Client: The target is an Xcc1710-like domain-containing protein: MNIEPENTGASQTVTAVTDETITINGTGYTHSLIVMPDMLPVLWPIHSFDELTLPDLIELEQYKPDIIVLGTGRKTRFLRQEETFLLLEKGILIECMNNRAACGAYNLIVAEDRHALLALIMEEMEEIKQ

The starting nanobody, numbered sequentially along its chain, is: EVQLVESGGGTVQPGGSLRLSCEVSGTGFIMSSMGWDRQAPGKQRELVATIFIRGKTKYADSVKGRFAISRDKDKNTVYLEMNNLKPEDTAVYYCDVKTRRKDTGTDSHSWGQGTQVTVSS

Modelled complex:
């Protein structure tokens, strides 16, 4: 008998995406997060693409994904070629794209029964006043 | 339009120190980072240091341990403390702010006019 009120047997997939909100299985999030099909989303303390470091990305290997889909925010951004080669040398496969594309790619990969990790950056910004 | 007012450049002997500052203003814009680039004669502009709105910092390898970036949120001001200056640090230093226009969502960099730093004996 299963009495869990949520998430029983359901793969975690993206059900909506906006510039401000990512919705995973009907639950909305407004911060950067890590999404995998077999666990609830995890807070990711990354607040912009430009602040990413190579160690931040290597740390994601702890989850043993087949592929990492990196959502870079509103616009597609790419890692430096040197960084991509170093990650690949360590067996870490990362695909970079804007958040909307990343969510779509993640859902497709999960639908093919592959272990994908979606890493989404929700960029934080501050108003300039005078 | 984003406005940047830089100060603090000058001439100093090797081993000396300087403090650069940049005051940022601009209605209708939001920002994600503030920082400093530099350009030496005959060389490409290079990133020196960046500070993000949550306080994380990044530095070029050539200045790590000698330069420190900081900000004053109340004044929208970014500072660069430059210590143990070397002749190789001679360059025009530019305040560099990454911004987004609120009405269009267009991202861009805004740079100041630059301030000269000269390190010579």

Consultant: Every structure and binding outcome here is a computer prediction rather than a measurement.

Client: Is T99S in the binder something I'd regret ordering, binding-wise?

Consultant: No, it improves predicted binding and becomes the running best. This CDR3 residue only grazes the target, at I128 before and M125 after losing its methyl group. Nearby, binder D107 gains a salt bridge to target K75, while binder K98 loses one to target E123. The loop may settle differently, but that trade doesn't clearly explain the gain.

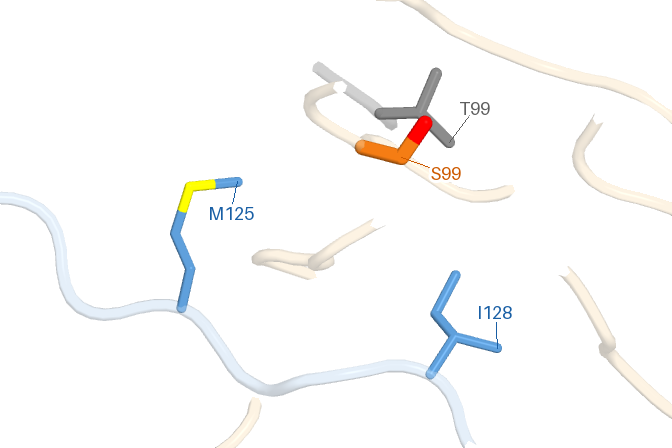
T99S near target M125 and I128, with the old side chain gray, the new one orange and target residues blue. Here and below, any dashes link polar atoms that lie close in one sampled model; a bond that most other predictions lack is treated as absent in the text.

Client: Tell me whether S32G, K56S and R100Y together affect how the binder binds the target.

Consultant: They seem to: predicted binding weakens sharply. In the running best, S32 in CDR1 rests against target M125, K56 in CDR2 forms a salt bridge with target D56, and R100 in CDR3 forms another with target E123. The variant can't be placed reliably on the target. Removing two positive charges that face acidic residues is a plausible cause, though I can't single out one mutation.

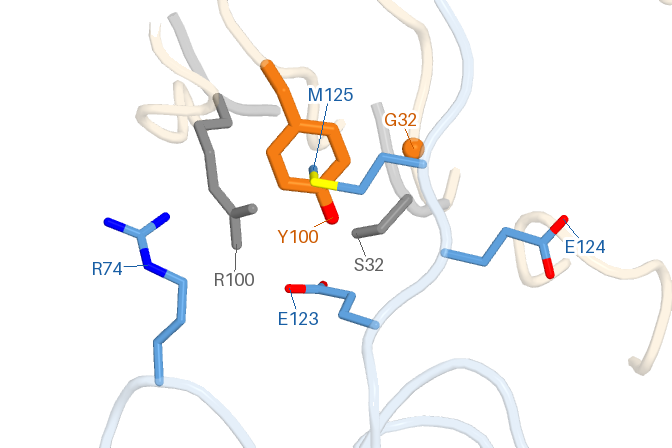
R100Y and S32G laid onto the earlier pose, with target R74, E123, E124 and M125.

Client: If we introduced M31I, should we expect the binder to improve?

Consultant: No, expect a decline. In CDR1, M31 makes a backbone hydrogen bond with target E126 and lies against target I128. Isoleucine keeps both and adds packing on E126, while binder V24 loses contact with I128. A side chain branched close to the backbone may fit less comfortably than flexible methionine, but the contacts offer little explanation.

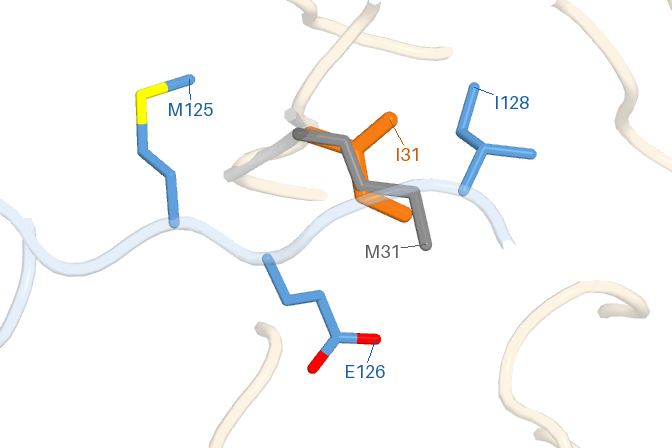
M31I beside target M125, E126 and I128.

Client: Would I regret ordering R100E?

Consultant: Probably; predicted binding gets much worse. Binder R100 sits near the like charge of target R74, so a reversal could look attractive. But it also packs against target R74 and M125 and pairs with E123. With glutamate, no dependable pose emerges. I infer that the pairing and packing are worth more than relief from that repulsion.

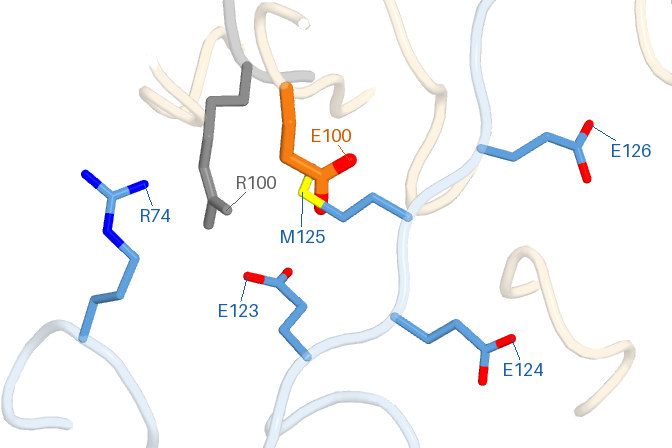
R100E laid onto the earlier pose, with target R74 and E123 through E126.

Client: Tell me whether combining I30K, M31I and G105K affects binding.

Consultant: It seems to: predicted binding improves, and all three join T99S in the running best. In CDR1, K30 lies along target M125, E126 and E127 as isoleucine did, now bringing positive charge to an acidic stretch. Binder I31 keeps the backbone bond to target E126, and K105 in CDR3 keeps one to target R74. Binder D74 also gains a salt bridge to target K129, though binder F29 loses its backbone bond to target I128. Since M31I alone is unfavorable, the lysines or the combination probably supply the benefit.

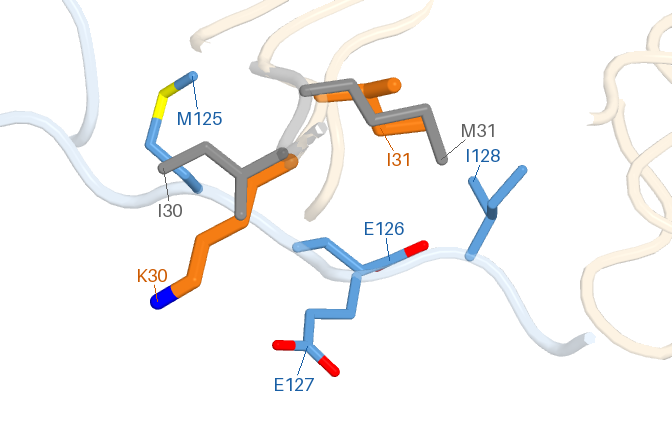
I30K and M31I along target M125, E126, E127 and I128.

Client: If we introduced R54L, should we expect an improvement?

Consultant: No, expect weaker binding. R54 in CDR2 leans on target H47 and forms a salt bridge with target E124. Leucine keeps only the histidine contact. That leaves a greasy side chain in polar surroundings with nothing to replace the bridge, which may account for the decline.

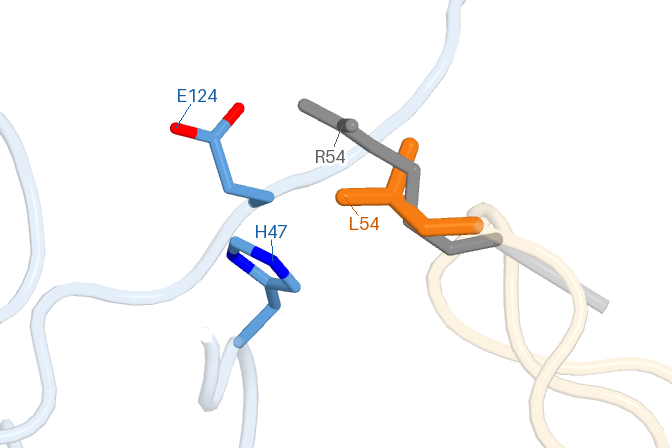
R54L with target H47 and E124.

Client: Is K30I a mutation I'd regret?

Consultant: Probably; modelled binding gets worse. This round reverts just one of the three mutations adopted together, so it shows that binder K30 contributes. Both side chains cover target M125, E126 and E127, suggesting that lysine helps through general attraction to the glutamates, even without a defined salt bridge. Binder F29 regains its backbone bond to target I128, but that doesn't compensate.

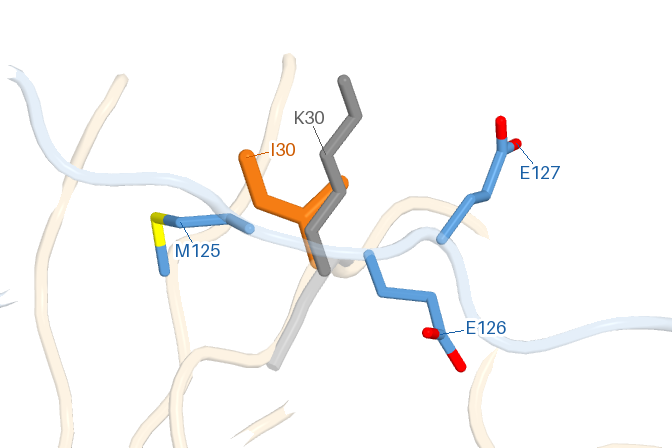
K30I against target M125, E126 and E127.

Client: Tell me whether K30Y, R100E and K105G together change binding.

Consultant: They seem to: computed binding falls steeply. Binder Y30 retains the packing on target M125 through E127 without the charge, and the backbone bond from binder position 105 moves from target R74 to K75. Binder E100 forms salt bridges with both of those basic residues, but it also sits close to target E123. New bridges can therefore accompany a poorer design, perhaps because the binder sheds so much positive charge beside an acidic segment.

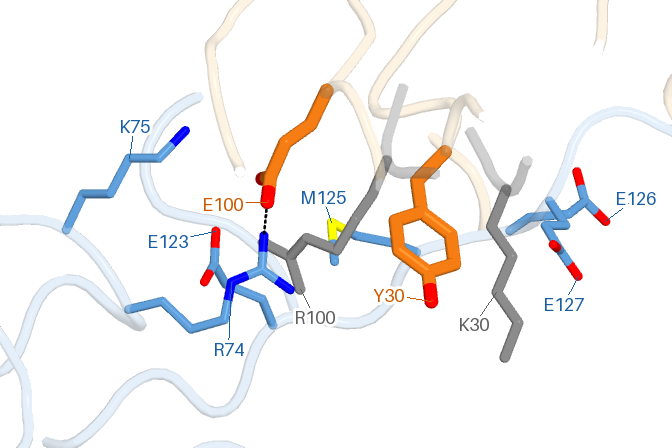
K30Y and R100E with target R74, K75, E123 and M125 through E127.

Client: If we introduced F29Y, R54G and R100E, should we expect a better binder?

Consultant: No, expect a decline. In CDR1, Y29 makes a backbone bond with target I128, where phenylalanine simply packed. Binder G54 loses the bridge to target E124 and scarcely reaches H47. Binder E100 pairs with target R74 instead of E123. Losing both links to target glutamates may be the cost, but the effects can't be separated. The drop is milder than with R100E alone in the earlier design, so context seems to matter.

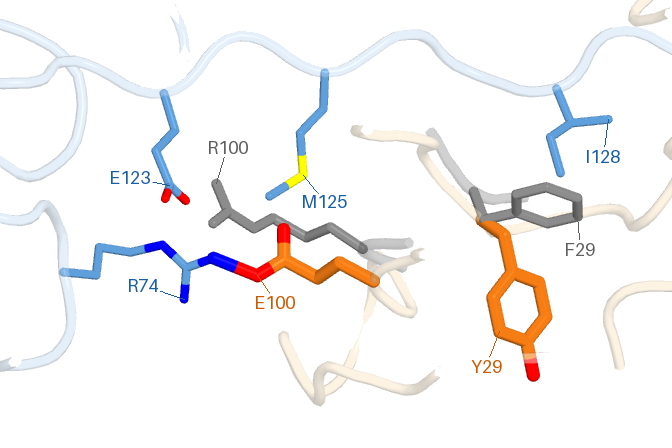
R100E and F29Y with target R74, E123, M125 and I128.

Client: Is R54S something I'd regret ordering?

Consultant: Not really; predicted binding is about the same, and the running best keeps R54. Serine gives up the bridge to target E124, but stays against target H47 and finds a hydrogen bond to target E51. So that bridge appears replaceable. Serine may fare better than leucine because it offers another polar interaction in exchange.

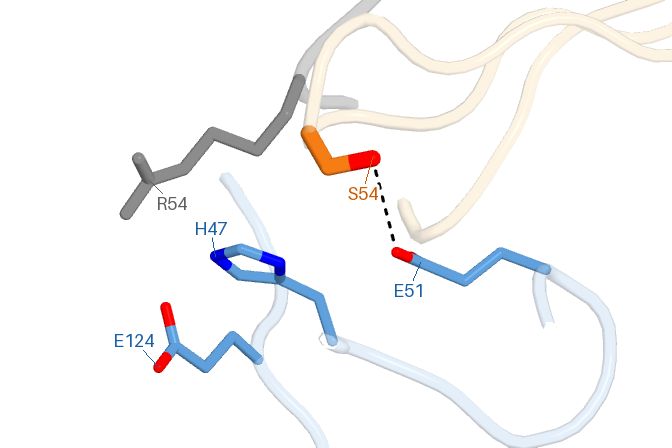
R54S with target H47, E51 and E124.

Client: Tell me whether S32F affects how the binder holds the target.

Consultant: It seems to: modelled binding weakens. Binder S32 touches target M125, and phenylalanine extends that contact to target E123. Meanwhile, binder D74 loses its bridge to target K129. A bulky nonpolar ring may crowd the charged E123 and shift the neighboring segment, so the extra contact needn't be useful.

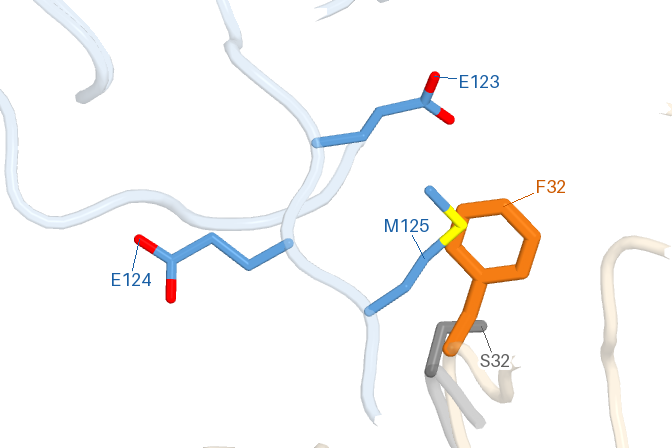
S32F beside target E123, E124 and M125.

Client: If we made K58V, should we expect the binder to improve?

Consultant: No, expect it to get worse. K58 in CDR2 hydrogen-bonds to the backbone of target D50 and L52 and lies across E51. Valine makes no lasting contact. It is short and has no side-chain donor for backbone carbonyls, which probably explains the loss.

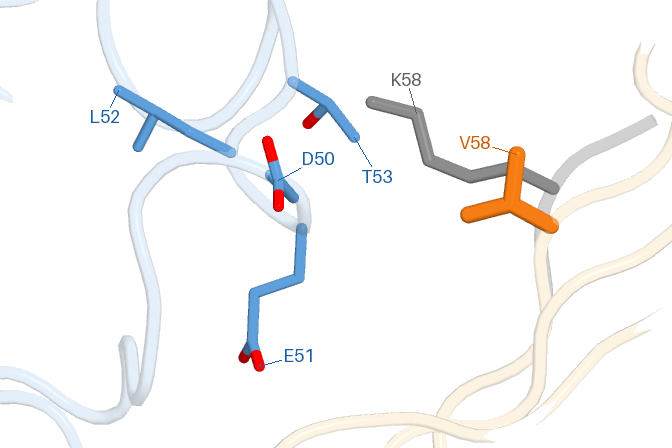
K58V with target D50, E51, L52 and T53.

Client: Would I regret ordering K30S, I31V and S99L together?

Consultant: Probably; predicted binding is far worse, and the binder adopts a different pose. Its positions 30 and 31 leave the target's M125 to I128 stretch, giving up the backbone bond to E126. Binder S30 now rests on target T53, which binder V31 only brushes. Binder L99 has no consistent partner, where serine grazed target M125. Shortening the CDR1 side chains while enlarging one in CDR3 may undo the original fit, but no single mutation can be blamed.

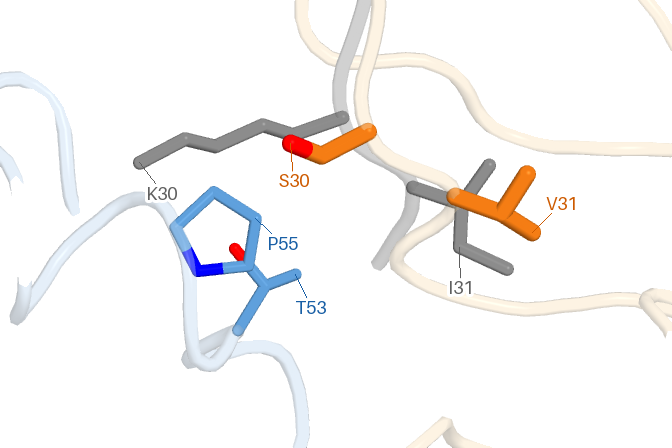
K30S and I31V, with the old binder laid onto the new pose, near target T53 and P55.

Client: Tell me whether K30L, I31F and F52K together affect binding.

Consultant: They seem to: predicted binding drops greatly, with no trustworthy pose to inspect. In the running best, K30 and I31 line target M125 through I128, and F52 in CDR2 covers target D50 and E51. Lost charge at 30, added bulk at 31 or the missing ring at 52 could each matter. Placing a lysine near those two acidic residues doesn't rescue the combination.

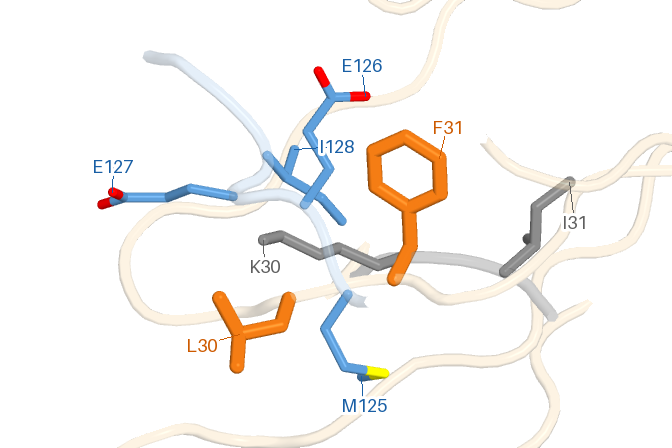
I31F and K30L with target M125, E126, E127 and I128.

Client: If we introduced K56R, should we expect the binder to improve?

Consultant: Yes, improvement is expected, and it enters the running best. Like lysine, binder R56 packs against target E51, hydrogen-bonds to its backbone and forms a salt bridge with target D56. The unchanged partners don't explain the gain. Arginine's broader charged group may simply serve both with better geometry.

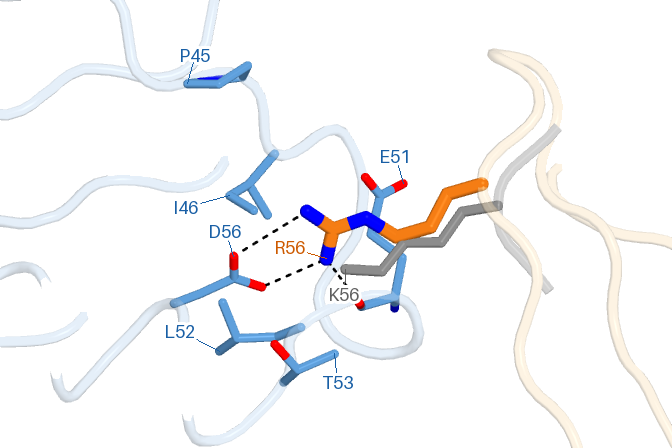
K56R with target P45, I46, E51, L52, T53 and D56.

Client: Which design comes out best overall?

Consultant: The one carrying I30K, M31I, K56R, T99S and G105K. It is predicted to bind far better than the start, with a confidently modelled interface: EVQLVESGGGTVQPGGSLRLSCEVSGTGFKISSMGWDRQAPGKQRELVATIFIRGRTKYADSVKGRFAISRDKDKNTVYLEMNNLKPEDTAVYYCDVKSRRKDTKTDSHSWGQGTQVTVSS

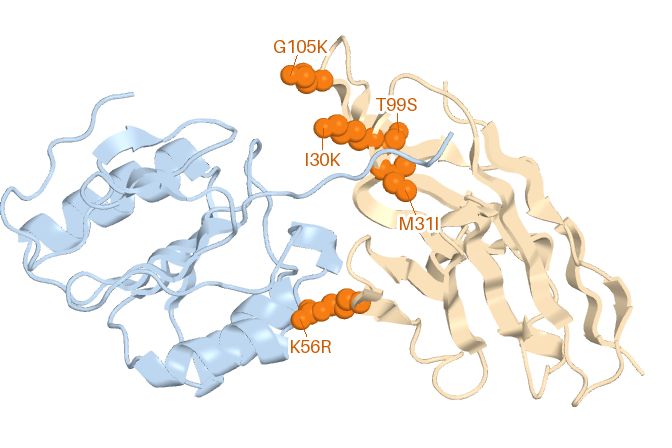
The whole final complex, with the target pale blue, the binder pale orange and side chains that differ from the start as orange spheres.

Client: So what does this target want from a binder?

Consultant: The predictions favor positive side chains facing two acidic regions. At target D50 to D56, they favor long hydrogen-bond donors from CDR2: arginine at 56 and lysine at 58. Binder F52 and K98 also contact this patch, though neither is varied alone.

Along target E123 to K129, they favor binder lysine at 30, arginine at 100 and a small residue such as serine at 32. Binder position 31 supplies a backbone bond, with framework R71, K73, D74 and N76 adding polar contacts. Serine is preferred to threonine at binder 99, and position 54 accepts arginine or serine, each with a polar partner. Binder I31 and K105 are carried along without evidence that either helps individually.

The predictions argue against glutamate at binder 100, a bulky ring at 32, and greasy replacements at 30, 54 or 58. Above all, they favor keeping the positive charges at 30, 56, 58 and 100, even when a replacement offers new contacts.